A binder for this site on the SEC-C motif-containing protein from Bacillota has to cover hydrophobic side chains spread over several helices and a long loop, while accommodating the polar and charged groups between them. All structures and outcomes here are computed rather than measured, so each verdict on binding is a prediction from a modelled interface.

Target sequence: MSQLTQYIIALSNLYGMVYKDKVLEVYNSQNKVQVNLSDIEELLTSPPEELETAFIYPHQDYFVHETILESDDFDLLLIKKGDKPYYVPNKNELLNYLDEAYFERTNEYTALLNYVKKNFFRNDDEKAEWLCEDIQGRCQFGAGIQTILETFNDRGISFCDLEQVNEVTQLIIDLSNNIRIWENNGFTPHEIFERFEKIHLRPLPDKPFDFNTSNARDINTRQKIGRNDPCPCGSGKKYKKCCLGKDYNQL

Starting minibinder: MKEYWLVNERPNRDEEILKEAREWLKEYIEKKIEEGDEDFDIDEFREFIKDYGDEYGYDFEVFEV

The binder has 65 residues, and every residue named with a higher number belongs to the target. Its two strands lie against helical target residues from I145 to I173, and the loop after the first strand reaches N177, H190 and F193. Its two helices meet the target stretch from R202 to N212. Each trial makes substitutions in the working design, the best one so far, and is compared with it.

Trial 1 makes R22E and Y56N. Relative to the working design, this variant probably binds far worse. R22, in the first helix, had hydrogen-bonded to target N166, and Y56, in the second, had rested along the target loop from R202 to P205. The variant cannot be placed reliably on the target, so its contacts are unknown. Losing either the arginine donor or the broad ring could be responsible.

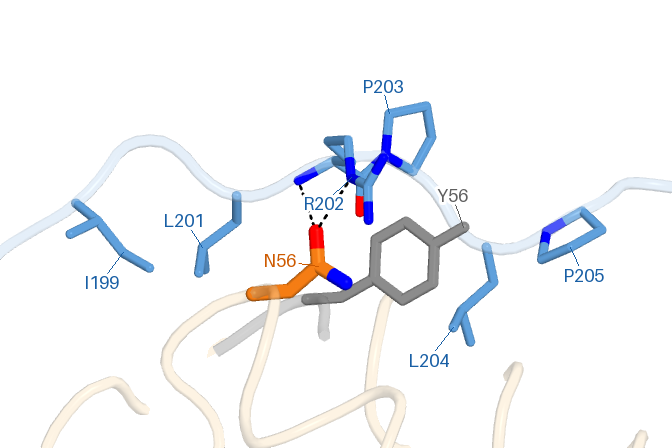
Y56N beside target R202, P203, L204 and P205, with the old side chain gray, the new one orange and target residues blue. Each close-up shows one of several predicted models, with close polar atoms joined by dashes; some don't hold up in repeat predictions, and the text doesn't count them.

Trial 2 gives the binder R10H and Y52F, and the complex is predicted to be more stable. In the binder loop, H10 keeps the arginine's contact with target F193 but gives up its salt bridge to E197. In the second helix, F52 settles against target L204 and F209, where tyrosine had only grazed the surface. The pose shifts, bringing binder P11 to target P189 and binder F63 to Q146. Removing a hydroxyl may suit the hydrophobic patch, but neither substitution is tested alone. Both enter the working design.

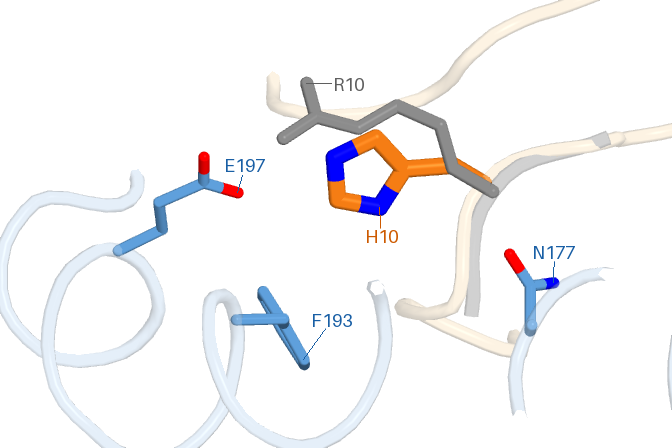
R10H with target N177, F193 and E197.

In trial 3, the V7L and D51K variant is judged far worse in predicted binding. On the first strand, L7 touches target T169 as well as I173, while position 51 in the second helix makes no lasting contact before or after. Binder F63 loses target L149. The longer leucine may disturb the seating of the strands, although the charge reversal could also contribute.

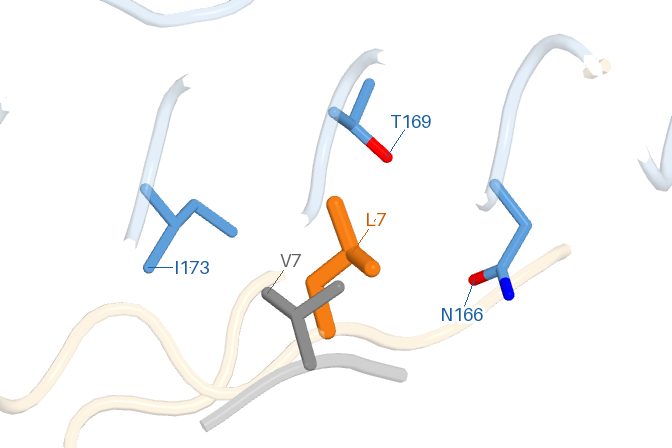
V7L with target N166, T169 and I173.

In trial 4, the modelled interface after N8Y and E47F is much less stable. N8, on the first strand, had only brushed target I173, and E47, in the second helix, had no consistent partner. No dependable pose emerges with the two aromatic replacements, so the contacts leave this loss unexplained.

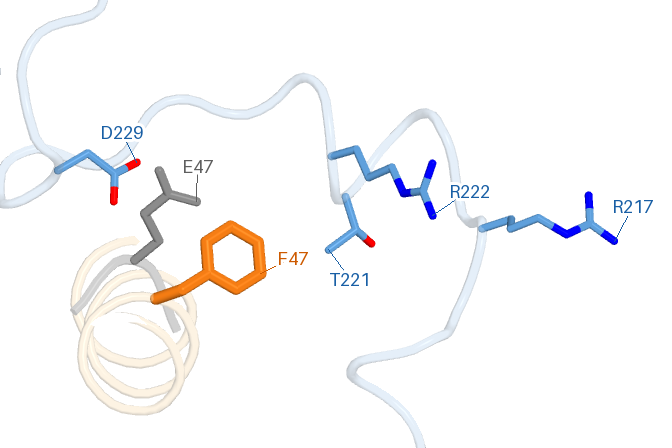
E47F with target R217, T221, R222 and D229.

Trial 5 sets W5A and E64L against the working design, and predicted binding is superior. W5, on the first strand, had covered target L162 and N166 and hydrogen-bonded to the latter, whereas alanine scarcely reaches them. On the second strand, L64 loses the glutamate's faint contact with target Q146. Elsewhere, binder E3 now meets L162 and binder E55 gains a salt bridge to K224. Removing the bulky indole may let the strands settle better, but its effect cannot be separated from that of E64L. Both are carried forward.

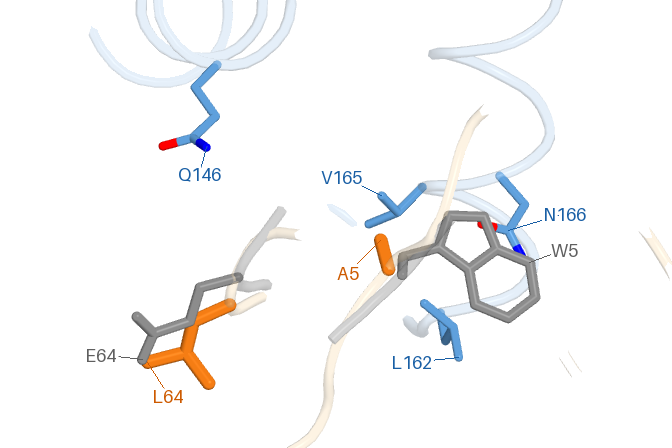
W5A and E64L with target Q146, L162, V165 and N166.

With P11N and N12L in trial 6, the binder is expected to grip the target far worse. P11 had nestled among target N177, P189, H190 and F193. Asparagine keeps only H190, albeit with a hydrogen bond, while L12 stays against F193. The pose shifts, binder E3 leaves L162, and a new hydrogen bond from binder H10 to E197 does not compensate. Proline probably supplies both a fitted surface and a restrained loop backbone.

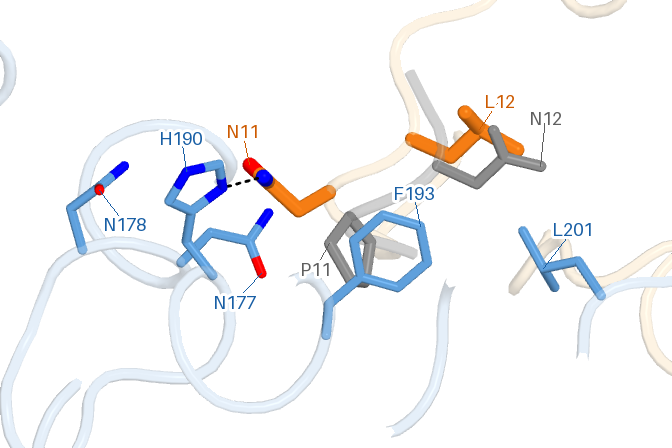
P11N and N12L near target N177, H190 and F193, with the old binder laid onto the new pose.

Trial 7 makes D54E and E55K in the second helix, and predicted binding is about the same. Position 54 loses its salt bridge to target R227. K55 gives up bridges to target R202, R222 and K224, but still lies against R202 and makes a backbone hydrogen bond with it. These ion pairs may be worth little overall, as is common where water competes for the charges. The working design is unchanged.

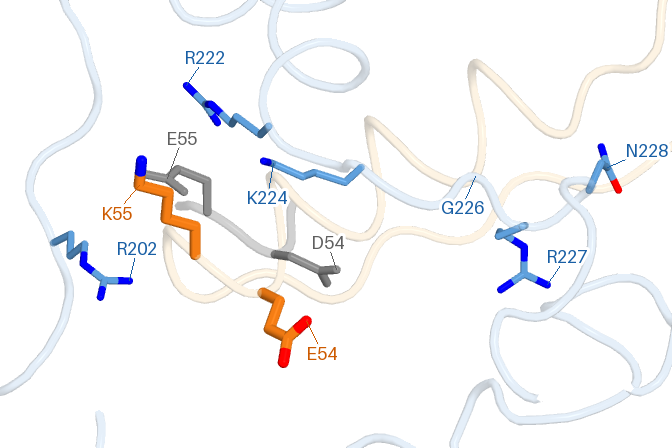
D54E and E55K with target R202, R222, K224 and R227.

If the binder acquires I49L and Y56N, as in trial 8, the complex is expected to be less stable. Position 49, in the second helix, stays off the target. N56 retains only L204 from the target stretch R202 to P205 that tyrosine had covered, and neighbouring binder E55 loses some contact too. Both variants containing Y56N fare poorly, which suggests that this loop favors a broad ring over a short amide.

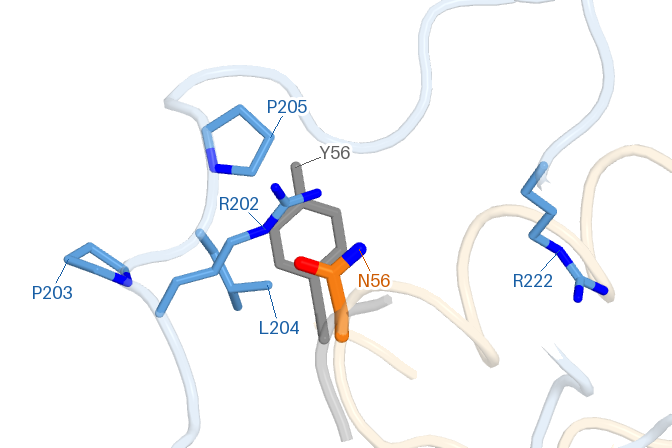
Y56N with target R202, P203, L204, P205 and R222.

The R13L and D54Y variant of trial 9 is computed to bind worse. In the binder loop, leucine replaces a salt bridge to target D174 with a glancing contact. Y54 lies against target R227 instead of pairing with its charge. Since trial 7 gave up the R227 bridge without evident cost, R13L is the likelier cause.

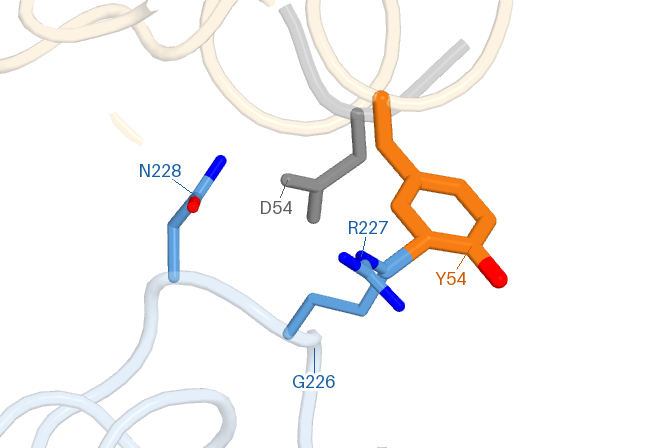
D54Y with target G226, R227 and N228.

After H10Q and P11F in trial 10, the predicted interface is much less stable. Q10 trades contact with target F193 for a hydrogen bond to E197. F11 still reaches target N177, H190 and F193 but misses P189, and binder E3 and F63 lose L162 and Q146 respectively. A large hydrophobic ring seems no better a replacement for proline than an amide, though Q10 may share the blame.

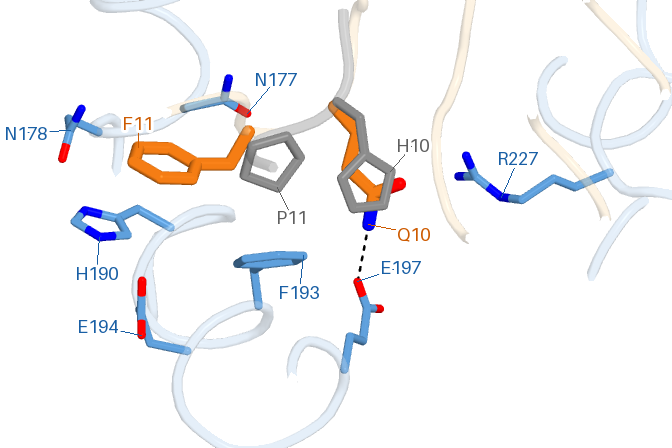
H10Q and P11F with target N177, H190, F193 and E197.

Trial 11 compares D14E and A21L with the working design and finds predicted binding inferior. Both add contact: E14 in the loop reaches further onto target L204, and L21 in the first helix meets F209. However, the pose shifts, separating binder F48 from F211 and binder F63 from V165. The added bulk may win local contacts at the expense of the wider fit.

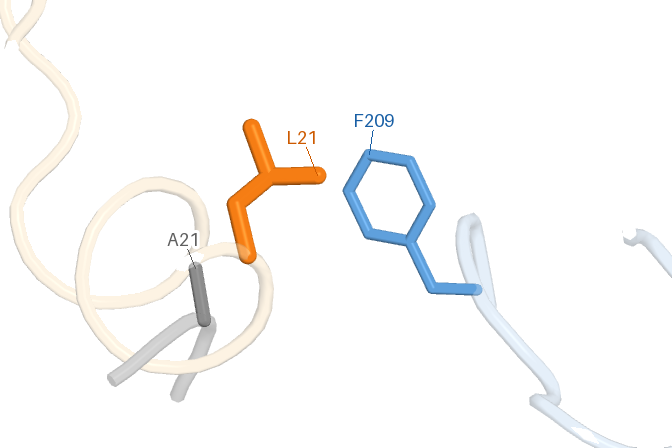
A21L with target F209.

Carrying R13N and I49W in trial 12, the binder is predicted to hold the target less well. W49 gains contact with target F209, but the short, neutral N13 loses the salt bridge to D174 and finds no other partner. This again points to the arginine, although a cost from the bulky tryptophan is not excluded.

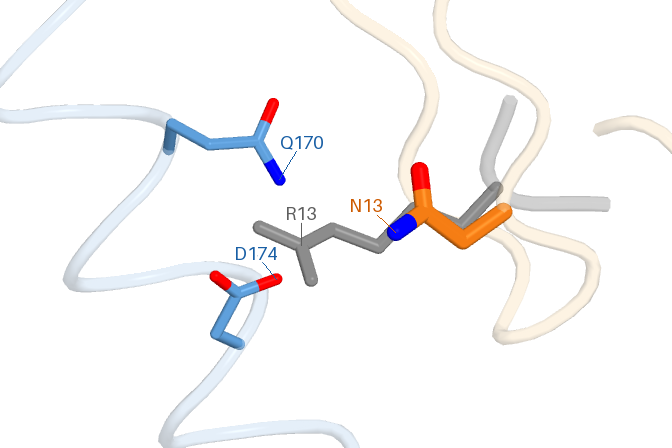
R13N with target Q170 and D174.

Trial 13 puts R22Q and W24V into the first helix, and the variant is predicted to bind worse. Q22 loses the hydrogen bond to target N166 and hardly reaches it. V24 keeps target F209 but no longer extends to F211 as the indole did, and the pose shifts. Either loss of reach could account for the result.

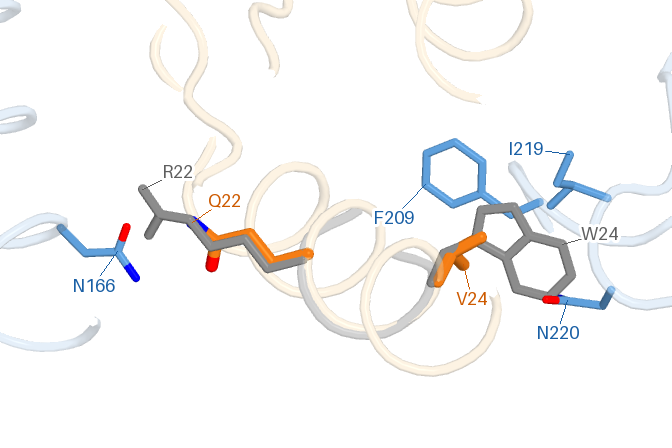
R22Q and W24V near target N166 and F209, with the old binder laid onto the new pose.

Given I17M and E61D in trial 14, the complex is expected to be about as stable as before. Methionine in the first helix preserves the hydrophobic contact with target L204, and D61 on the second strand merely skims Q146. Binder F63 loses V165, and the bridge from binder E55 to K224 disappears. That bridge is also missing from many poorer variants, but its loss here suggests that it does not explain them. Neither substitution is kept.

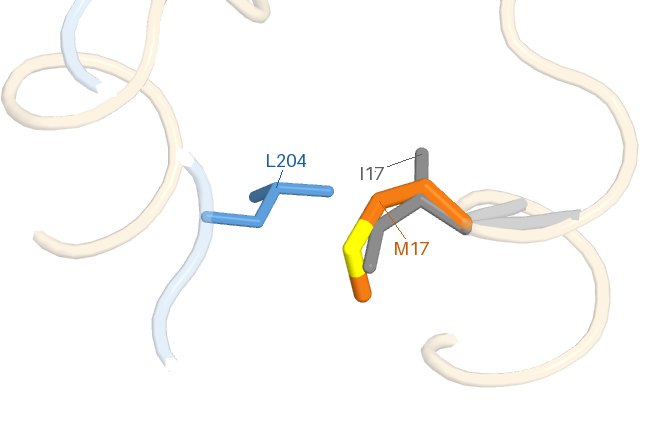
I17M near target L204, with the old binder laid onto the new pose.

In trial 15, the L18V and A21G variant is judged worse in modelled binding. V18 loses a marginal contact with target Q170, G21 gains one with F209, and binder F48 picks up N215. These small changes explain little. Valine and glycine both favor helices less than the residues they replace, so the first helix may be less stable.

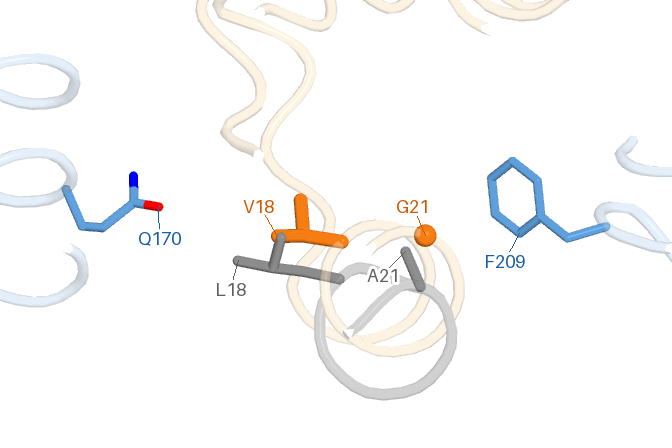
L18V and A21G with target Q170 and F209.

Following E3V and F52Y in trial 16, the modelled interface is plausibly as stable as before. V3, near the binder's N terminus, keeps contact with target L162. The pose shifts, and the restored tyrosine only grazes L204, P205 and F209. The closer fit of F52 may therefore matter little, unless V3 offsets its loss. The working design keeps E3 and F52.

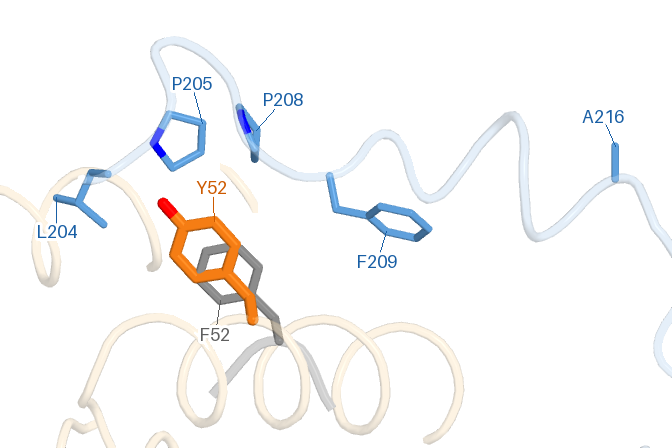
F52Y with target L204, P205 and F209.

Trial 17 sets N8M and N12V against the working design, and predicted binding is far inferior. M8 still brushes target I173 and V12 still meets F193, but the pose shifts. Binder E9 loses its backbone hydrogen bond to N177, P11 loses H190, and E3 loses L162. One or both asparagines may support the loop shape that positions their neighbours.

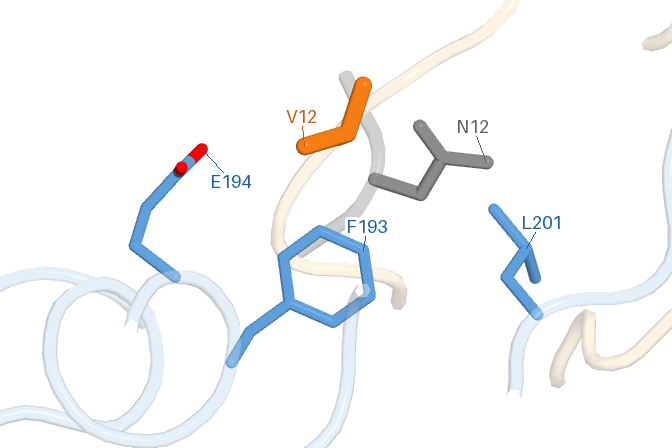
N12V with target F193, E194 and L201.

With R13I and E44R in trial 18, the binder's predicted grip is weaker. I13 cannot form the salt bridge to target D174, and R44 in the second helix adds only a faint contact with L251. The pose shifts and binder F52 leaves F209. Every replacement of R13 accompanies a decline, which implicates its charge pairing even though none is tested alone.

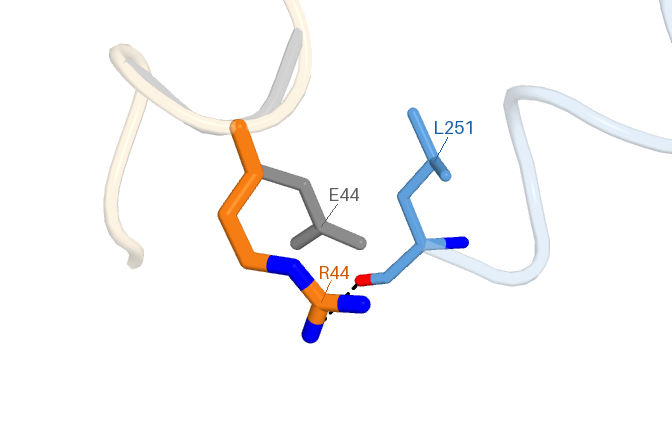
E44R near target L251, with the old binder laid onto the new pose.

The best design overall comes from trial 5. It carries W5A, R10H, Y52F and E64L, has a confidently modelled interface, and is predicted to bind better than the start.

Final sequence: MKEYALVNEHPNRDEEILKEAREWLKEYIEKKIEEGDEDFDIDEFREFIKDFGDEYGYDFEVFLV

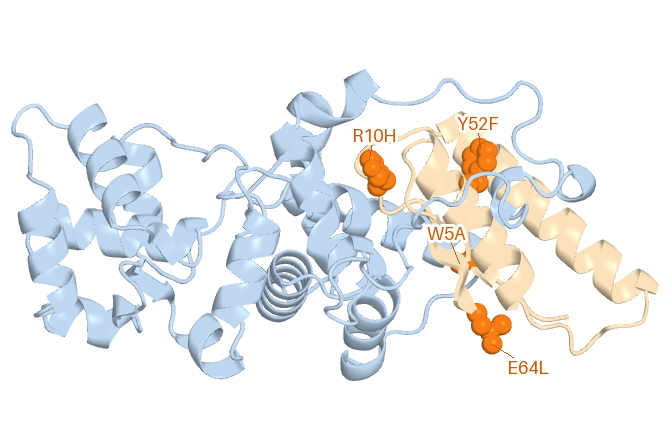
The final complex, with the target pale blue, the binder pale orange and side chains that differ from the start shown as orange spheres.

The predictions favor a binder that preserves the loop after its first strand, with proline at 11 against target N177, P189, H190 and F193, asparagines at 8 and 12, and arginine at 13 opposite D174. Along the target's long loop they favor broad aromatics, with binder Y56 over R202 to P205 and W24 across F209 and F211, accompanied by Y28, F48 and F52. Against the target helices, the best design uses a compact V7 on T169 and I173, F63 on I145, L149 and V165, and R22 as a donor to N166. H10 with F52, and A5 with L64, are supported only as pairs.

Binder positions 3, 17, 52, 54, 55 and 61 appear to allow some variation, and salt bridges to the target's basic residues from positions 54 and 55 seem dispensable. The predictions argue against replacing P11, neutralizing R13, shrinking the rings at 24 and 56, enlarging V7, or exchanging A21 for leucine or glycine, though each of these lessons is inferred from paired substitutions. Added contacts tend not to help when they unseat existing ones.